Engineer: The target is glutamate 5-kinase.

Target sequence: MGYIQDKINAKVPKAFDGKLSDAVRRFTGSREIAGEYDPVTGSSTTTVAYSGRGVFSGYSVQEVDDQHIRRTDVKLSGVLQNELILDADQAPATPKVDDTIDGMLVVNVGQDPAKATWTIQLRRP

Starting minibinder sequence: SALEEYAQEFAKMSPEEIDKILNEYGDQLPEEVVKMLRMIRDSGGGFDLKSNFYYNDDVKFYLAMLYIVLFL

The predicted pose of the binder on its target:
Amino acid sequence: MGYIQDKINAKVPKAFDGKLSDAVRRFTGSREIAGEYDPVTGSSTTTVAYSGRGVFSGYSVQEVDDQHIRRTDVKLSGVLQNELILDADQAPATPKVDDTIDGMLVVNVGQDPAKATWTIQLRRP
Amino acid sequence: SALEEYAQEFAKMSPEEIDKILNEYGDQLPEEVVKMLRMIRDSGGGFDLKSNFYYNDDVKFYLAMLYIVLFL
């Protein structure tokens, strides 16, 4: 585990609590998993939910290509991997394509090179 | 904003200090951040970060985070 990753995990959460708190927003995410029929609910899906915090922004004109990244897509960045947790048991969550975060579809999931944060591309319905 | 204030600290750094960061940690940093640090280093001082074409919200955020990590 590299120096930058260790230091991000050690120092950035306190900055998000303090001087950077105005830049960071909490969010919730969910995933529907196909499963066995549940006669109590009448459904054959279960919901996996998670929560975290990060910075919501747009994509620059240089990033938009109208095929993969659209002008109206939302970039969710700075999501500390150790802070993205499953609601059910507080274990670390991994965001995935086709999840829903704050009502937007997850189109892509990336990591910074230090593997300390997630960068998530969100698309509006 | 505090993000902007922290990111701006790199524009005040000497070329030598930026070069040490690039040599020591460059392979752990996003390519666009490495490009920005090189531009600041090569400017020789007085770099106008806010007007730079490659300075976007993502680069600003990562520079601020990097400053926190390295100097605070």

Analyst: All structures and binding effects here are computed predictions, not measurements.

Engineer: Does Y62W hurt binding?

Analyst: No, it is predicted to help, and the variant becomes the working design. In binder helix 4, Tyr62 touches and hydrogen-bonds to target Asp112. Tryptophan gives up the bond, keeps the contact and also reaches target Ile8, while binder Leu29 settles against target Ile4. The larger ring probably covers this nonpolar surface better.

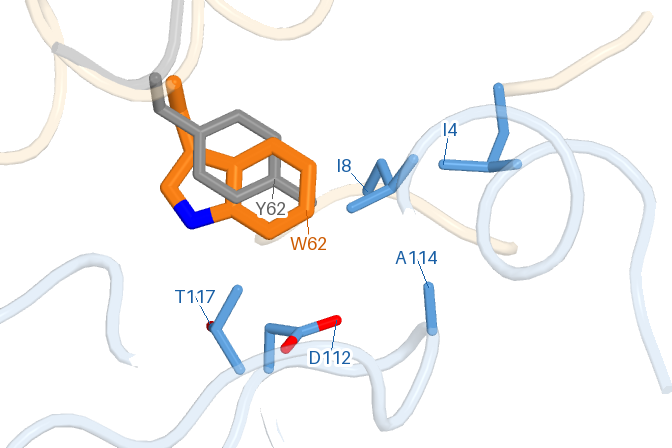
Y62W, with the old side chain gray, the new one orange, and target residues including Ile8 and Asp112 blue. Throughout, dashed lines are the polar contacts of just the one model drawn; the text counts only contacts that most of the models share.

Engineer: Does combining D27M, L29M and F61T weaken or strengthen the association?

Analyst: It weakens it greatly in the prediction, leaving no reliable bound arrangement. In the working design, binder Asp27 grazes target Pro113, binder Leu29 meets target Ile4, and Phe61 in helix 4 rests against target Phe16, Val55 and Gly78. Small, polar threonine may suit that last patch poorly, but the three effects cannot be separated.

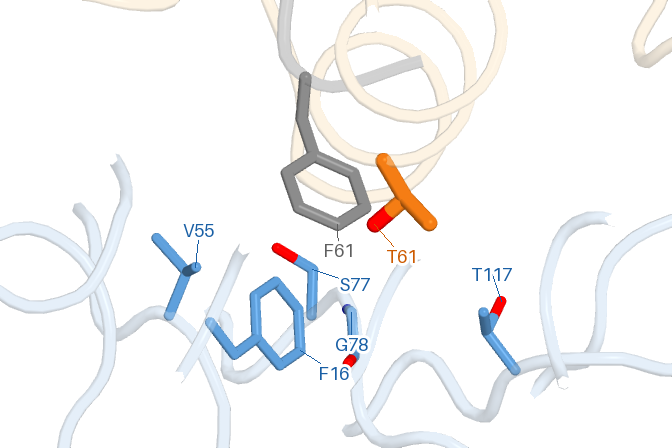
F61T laid onto the working design's pose, near target Phe16, Val55 and Gly78.

Engineer: Which way does affinity move with A2S, D27E and Q28G?

Analyst: Predicted affinity falls sharply, and no dependable complex emerges. Binder Ala2 and Asp27 only brush the target, whereas Gln28 in helix 2 hydrogen-bonds to the backbone of target Tyr3 and Ile4. Glycine removes that side chain and can loosen a helix, making it a plausible but unproven cause.

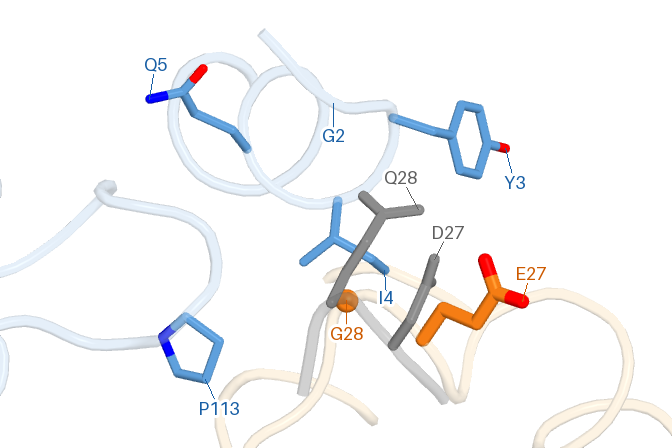
Q28G and D27E near target Tyr3, Ile4 and Pro113.

Engineer: Do Q28D, D57G and M65L together hurt binding?

Analyst: Yes, modeled binding suffers. Binder Asp28 still touches target Ile4 but lacks glutamine's hydrogen bonds, and binder Leu29 slips off Ile4. In helix 4, Gly57 loses a faint contact, while Leu65 keeps methionine's contact with target Val12 but misses Ile8. Any of these losses could contribute.

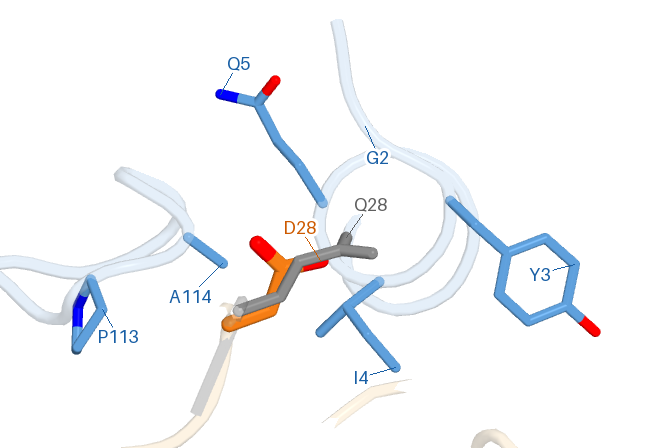
Q28D beside target Tyr3, Ile4 and Ala114.

Engineer: Does Q28E weaken or strengthen the association?

Analyst: It is expected to do neither, so the working design keeps Gln28. Glutamate loses the hydrogen bond to target Tyr3 but retains the one to Ile4, touches target Gly2, and forms a backbone-to-backbone bond with target Ala114. The exchange appears roughly even.

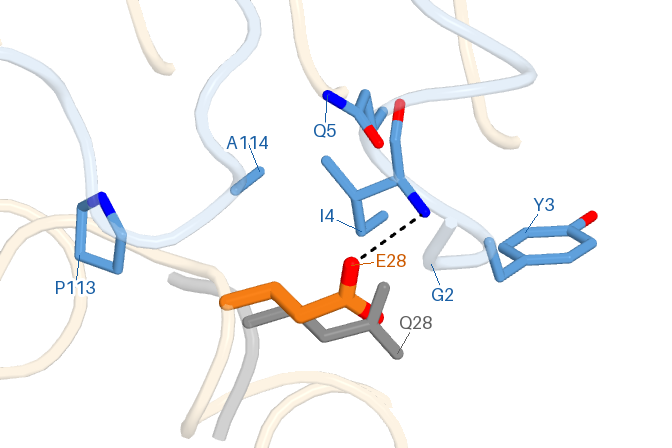
Q28E among target Gly2, Tyr3, Ile4 and Ala114.

Engineer: Where does affinity go with Q28L?

Analyst: Steeply downward, by prediction. Leucine still lies against target Ile4, but its side chain cannot hydrogen-bond, and binder Leu29 loses its Ile4 contact. The exposed backbone at the start of this target helix probably prefers a polar neighbor.

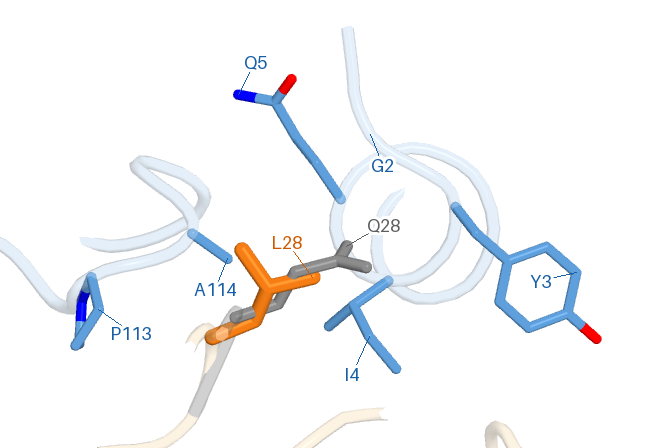
Q28L beside target Tyr3 and Ile4.

Engineer: Does a step with N56R, D58Q and V69Y hurt binding?

Analyst: Yes, severely in the prediction, and the binder cannot be placed with confidence. Its loop residue Asn56 has only marginal contacts, but in helix 4, Asp58 forms a salt bridge with target Lys75, and Val69 fits against target Lys7 and Ile8. Tyrosine might crowd that target helix, though this step does not isolate it.

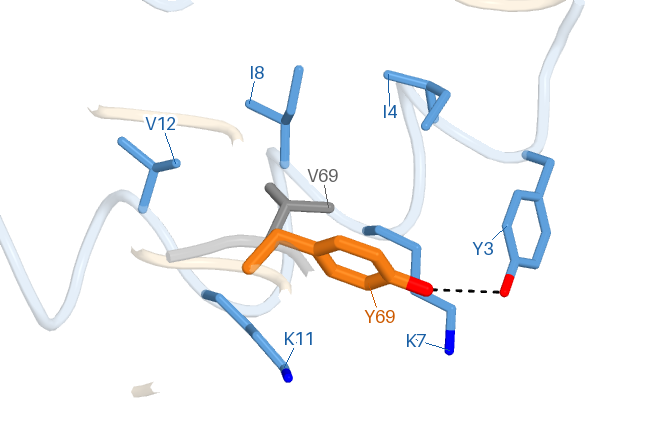
V69Y near target Lys7, Ile8 and Lys11.

Engineer: Does I68K weaken or strengthen the association?

Analyst: It greatly weakens the computed association. Ile68 in binder helix 4 contacts target Ala15 and Leu20, while lysine keeps only Ala15. Lost packing and a charge beside a nonpolar patch are the likely costs.

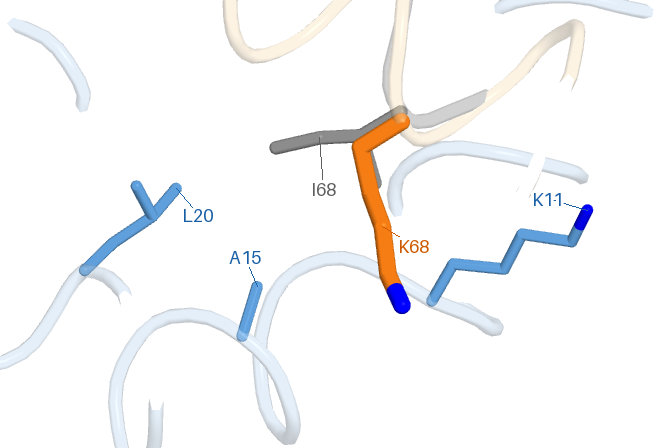
I68K with target Lys11, Ala15 and Leu20.

Engineer: Which direction does affinity take with I68M?

Analyst: Downward in the model, so Ile68 stays. Methionine reaches both target Ala15 and Leu20, so the contacts alone do not explain the drop. Perhaps branched isoleucine fits better than a flexible chain.

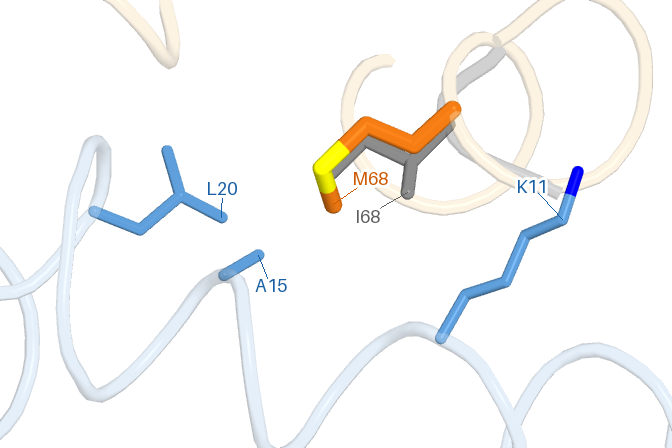
I68M beside target Ala15 and Leu20.

Engineer: Do L3M, F53P and D57T hurt binding?

Analyst: No, they are predicted to help greatly, and all three enter the working design. In binder helix 1, Met3 keeps leucine's contact with target Ala23 but loses Leu20. Loop residue Pro53 only skims target Gln62, without phenylalanine's backbone hydrogen bond. In helix 4, Thr57 sits against target Ser57, which aspartate hardly reaches. Binder Asp58 also gains a hydrogen bond to target Ser77 and no longer lies near the like charge of target Glu63. Reduced repulsion may help, but no single substitution can take the credit.

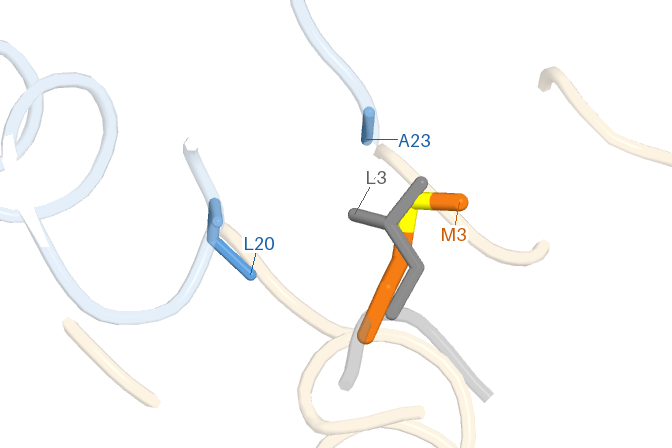
L3M beside target Leu20 and Ala23.

Engineer: Do Q28M, L29F and I68N weaken or strengthen the association?

Analyst: They weaken the modeled association substantially. Binder Met28 lacks glutamine's hydrogen bonds, Phe29 in the adjoining loop scarcely meets target Ile4, and binder Asn68 touches target Ala15 instead of Leu20. Binder Trp62 and Met65 also lose target Ile8, so the damage may be spread across several sites.

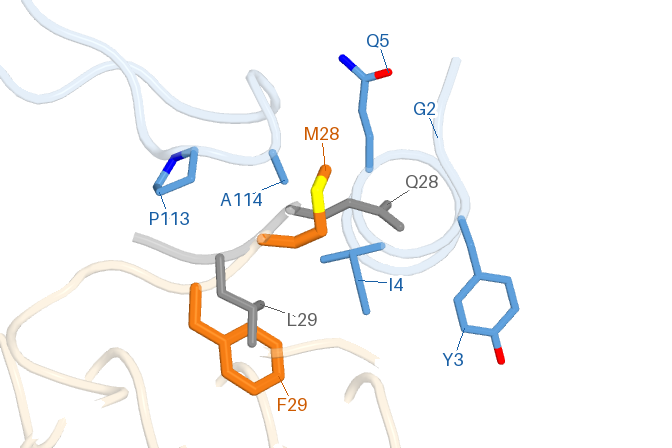
Q28M and L29F near target Ile4, Pro113 and Ala114.

Engineer: Which way does affinity move with F61L?

Analyst: Predicted affinity rises, and the working design takes Leu61. This helix 4 position still contacts target Phe16 and Val55, and now meets Ser77 in place of Gly78. A smaller hydrophobic side chain may seat more comfortably, even though binder Asp58 loses its bond to target Ser77 and binder Met65 leaves target Ile8.

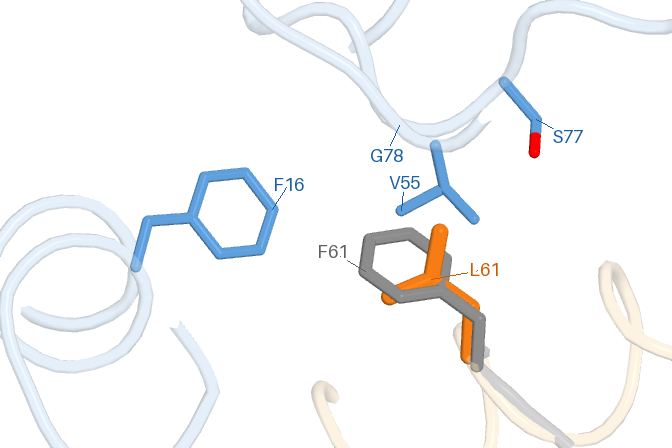
F61L among target Phe16, Val55, Ser77 and Gly78.

Engineer: Does D58Y hurt binding?

Analyst: No, expected binding is essentially unchanged, and binder Asp58 stays. Tyrosine gives up the salt bridge and lies along target Lys75, Ser77 and Thr119. Either the broader contact compensates or the bridge contributes little.

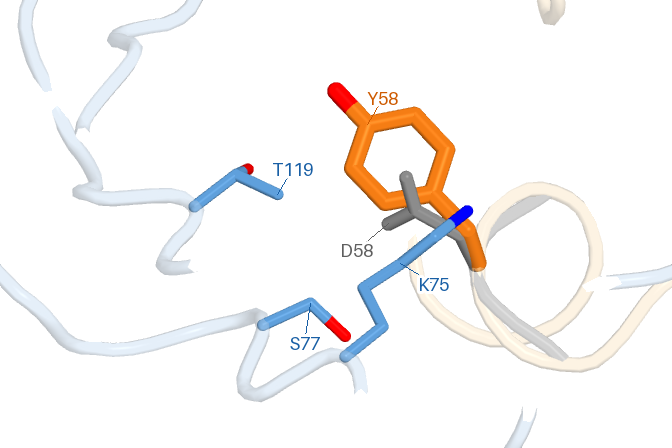
D58Y with target Lys75, Ser77 and Thr119.

Engineer: Do P30L, L61F and L72R weaken or strengthen the association?

Analyst: They weaken it sharply in the prediction, with no trustworthy complex to inspect. In the working design, loop residue Pro30 rests on target Pro113, and binder Leu72 just grazes target Lys11. L61F reverses a favorable substitution, but earlier designs accommodate phenylalanine, so losing proline's rigidity or adding a charge near Lys11 may also matter.

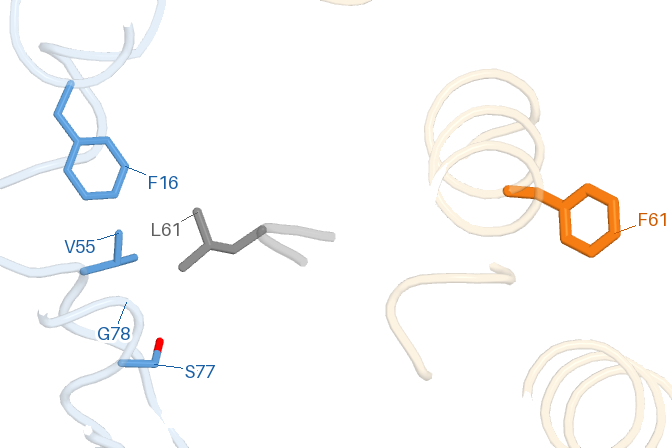
L61F laid onto the working design's pose, near target Phe16 and Val55.

Engineer: Where does affinity go with S1K, P53Q and I68E?

Analyst: Downward, as computed. Binder Lys1 loses serine's slight touch on target Asp22, while binder Gln53 gains a hydrogen bond to target Gln62. Binder Glu68 meets target Ala15 instead of Leu20. That resembles I68K and suggests that charge is unwelcome there, although the other substitutions could contribute.

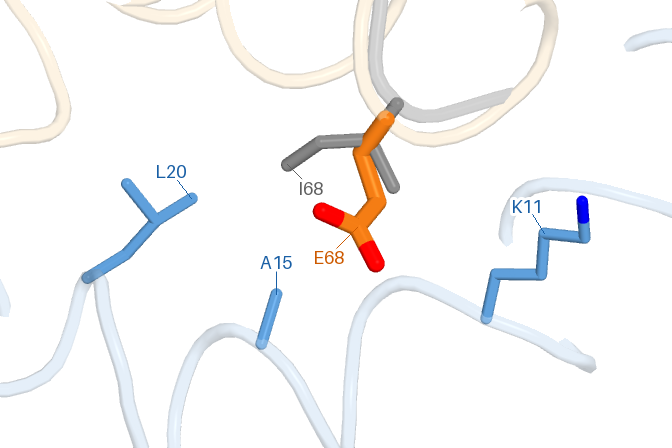
I68E near target Lys11, Ala15 and Leu20.

Engineer: Does D58A hurt binding?

Analyst: No, predicted binding is about the same, and the working design is unchanged. Alanine loses the salt bridge and hardly reaches target Lys75 or Ser77, while binder Pro30 picks up target Asp112. Together with D58Y, this suggests the bridge is dispensable.

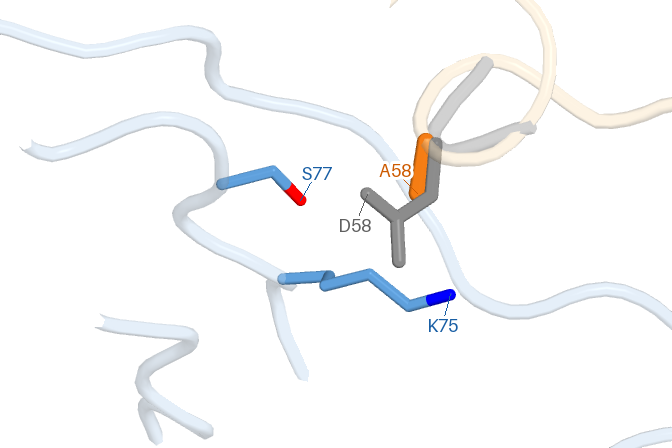
D58A beside target Lys75 and Ser77.

Engineer: Does Q28D alone weaken or strengthen the association?

Analyst: Neither, in the model, so binder Gln28 remains. Aspartate loses the hydrogen bonds to target Tyr3 and Ile4, but keeps the Ile4 contact and a backbone bond to target Ala114. Binder Leu29 loses Ile4 too. Q28L has similar losses yet fares far worse, so polarity may matter more than those particular bonds. The earlier drop with Q28D may therefore reflect D57G or M65L, though the surrounding design differs.

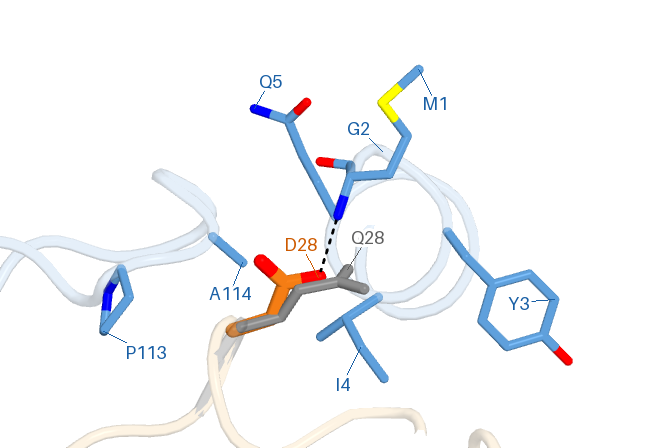
Q28D among target Tyr3, Ile4, Pro113 and Ala114.

Engineer: Which design is best overall?

Analyst: The one carrying L3M, F53P, D57T, F61L and Y62W. It is predicted to bind far better than the start, with a confidently modeled interface.

Final sequence: SAMEEYAQEFAKMSPEEIDKILNEYGDQLPEEVVKMLRMIRDSGGGFDLKSNPYYNTDVKLWLAMLYIVLFL

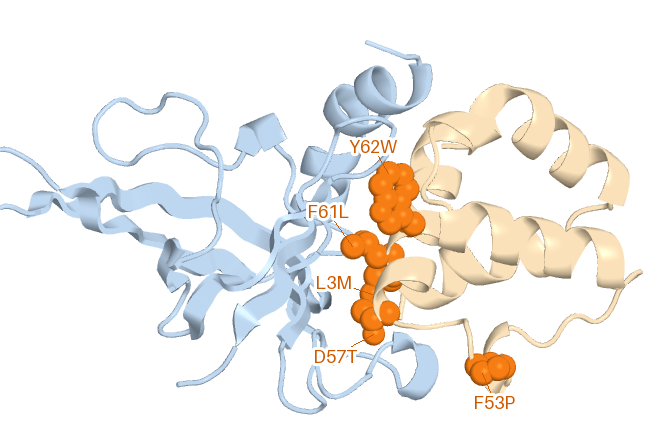
The final complex, with the target pale blue, the binder pale orange, and side chains that differ from the start as orange spheres.

Engineer: What does this target want from a binder?

Analyst: The predictions favor a hydrophobic face on binder helix 4: leucine at 61 against target Phe16 and Val55, tryptophan at 62 spanning target Ile8 and Asp112, and isoleucine at 68 on target Leu20. Binder Met65 and Val69 complete that face, and loop residues Leu29 and Pro30 cover target Ile4 and Pro113, though none of these four is varied alone. Binder Met3, Pro53 and Thr57 are favored as a group.

Binder position 28 does best with a polar side chain, whether glutamine, glutamate or aspartate, while 58 tolerates both small and aromatic replacements. The predictions argue against leucine at 28 and against charged or flexible side chains at 68. Less certainly, they also disfavor glycine at 28, a small polar residue at 61 and a bulky one at 69.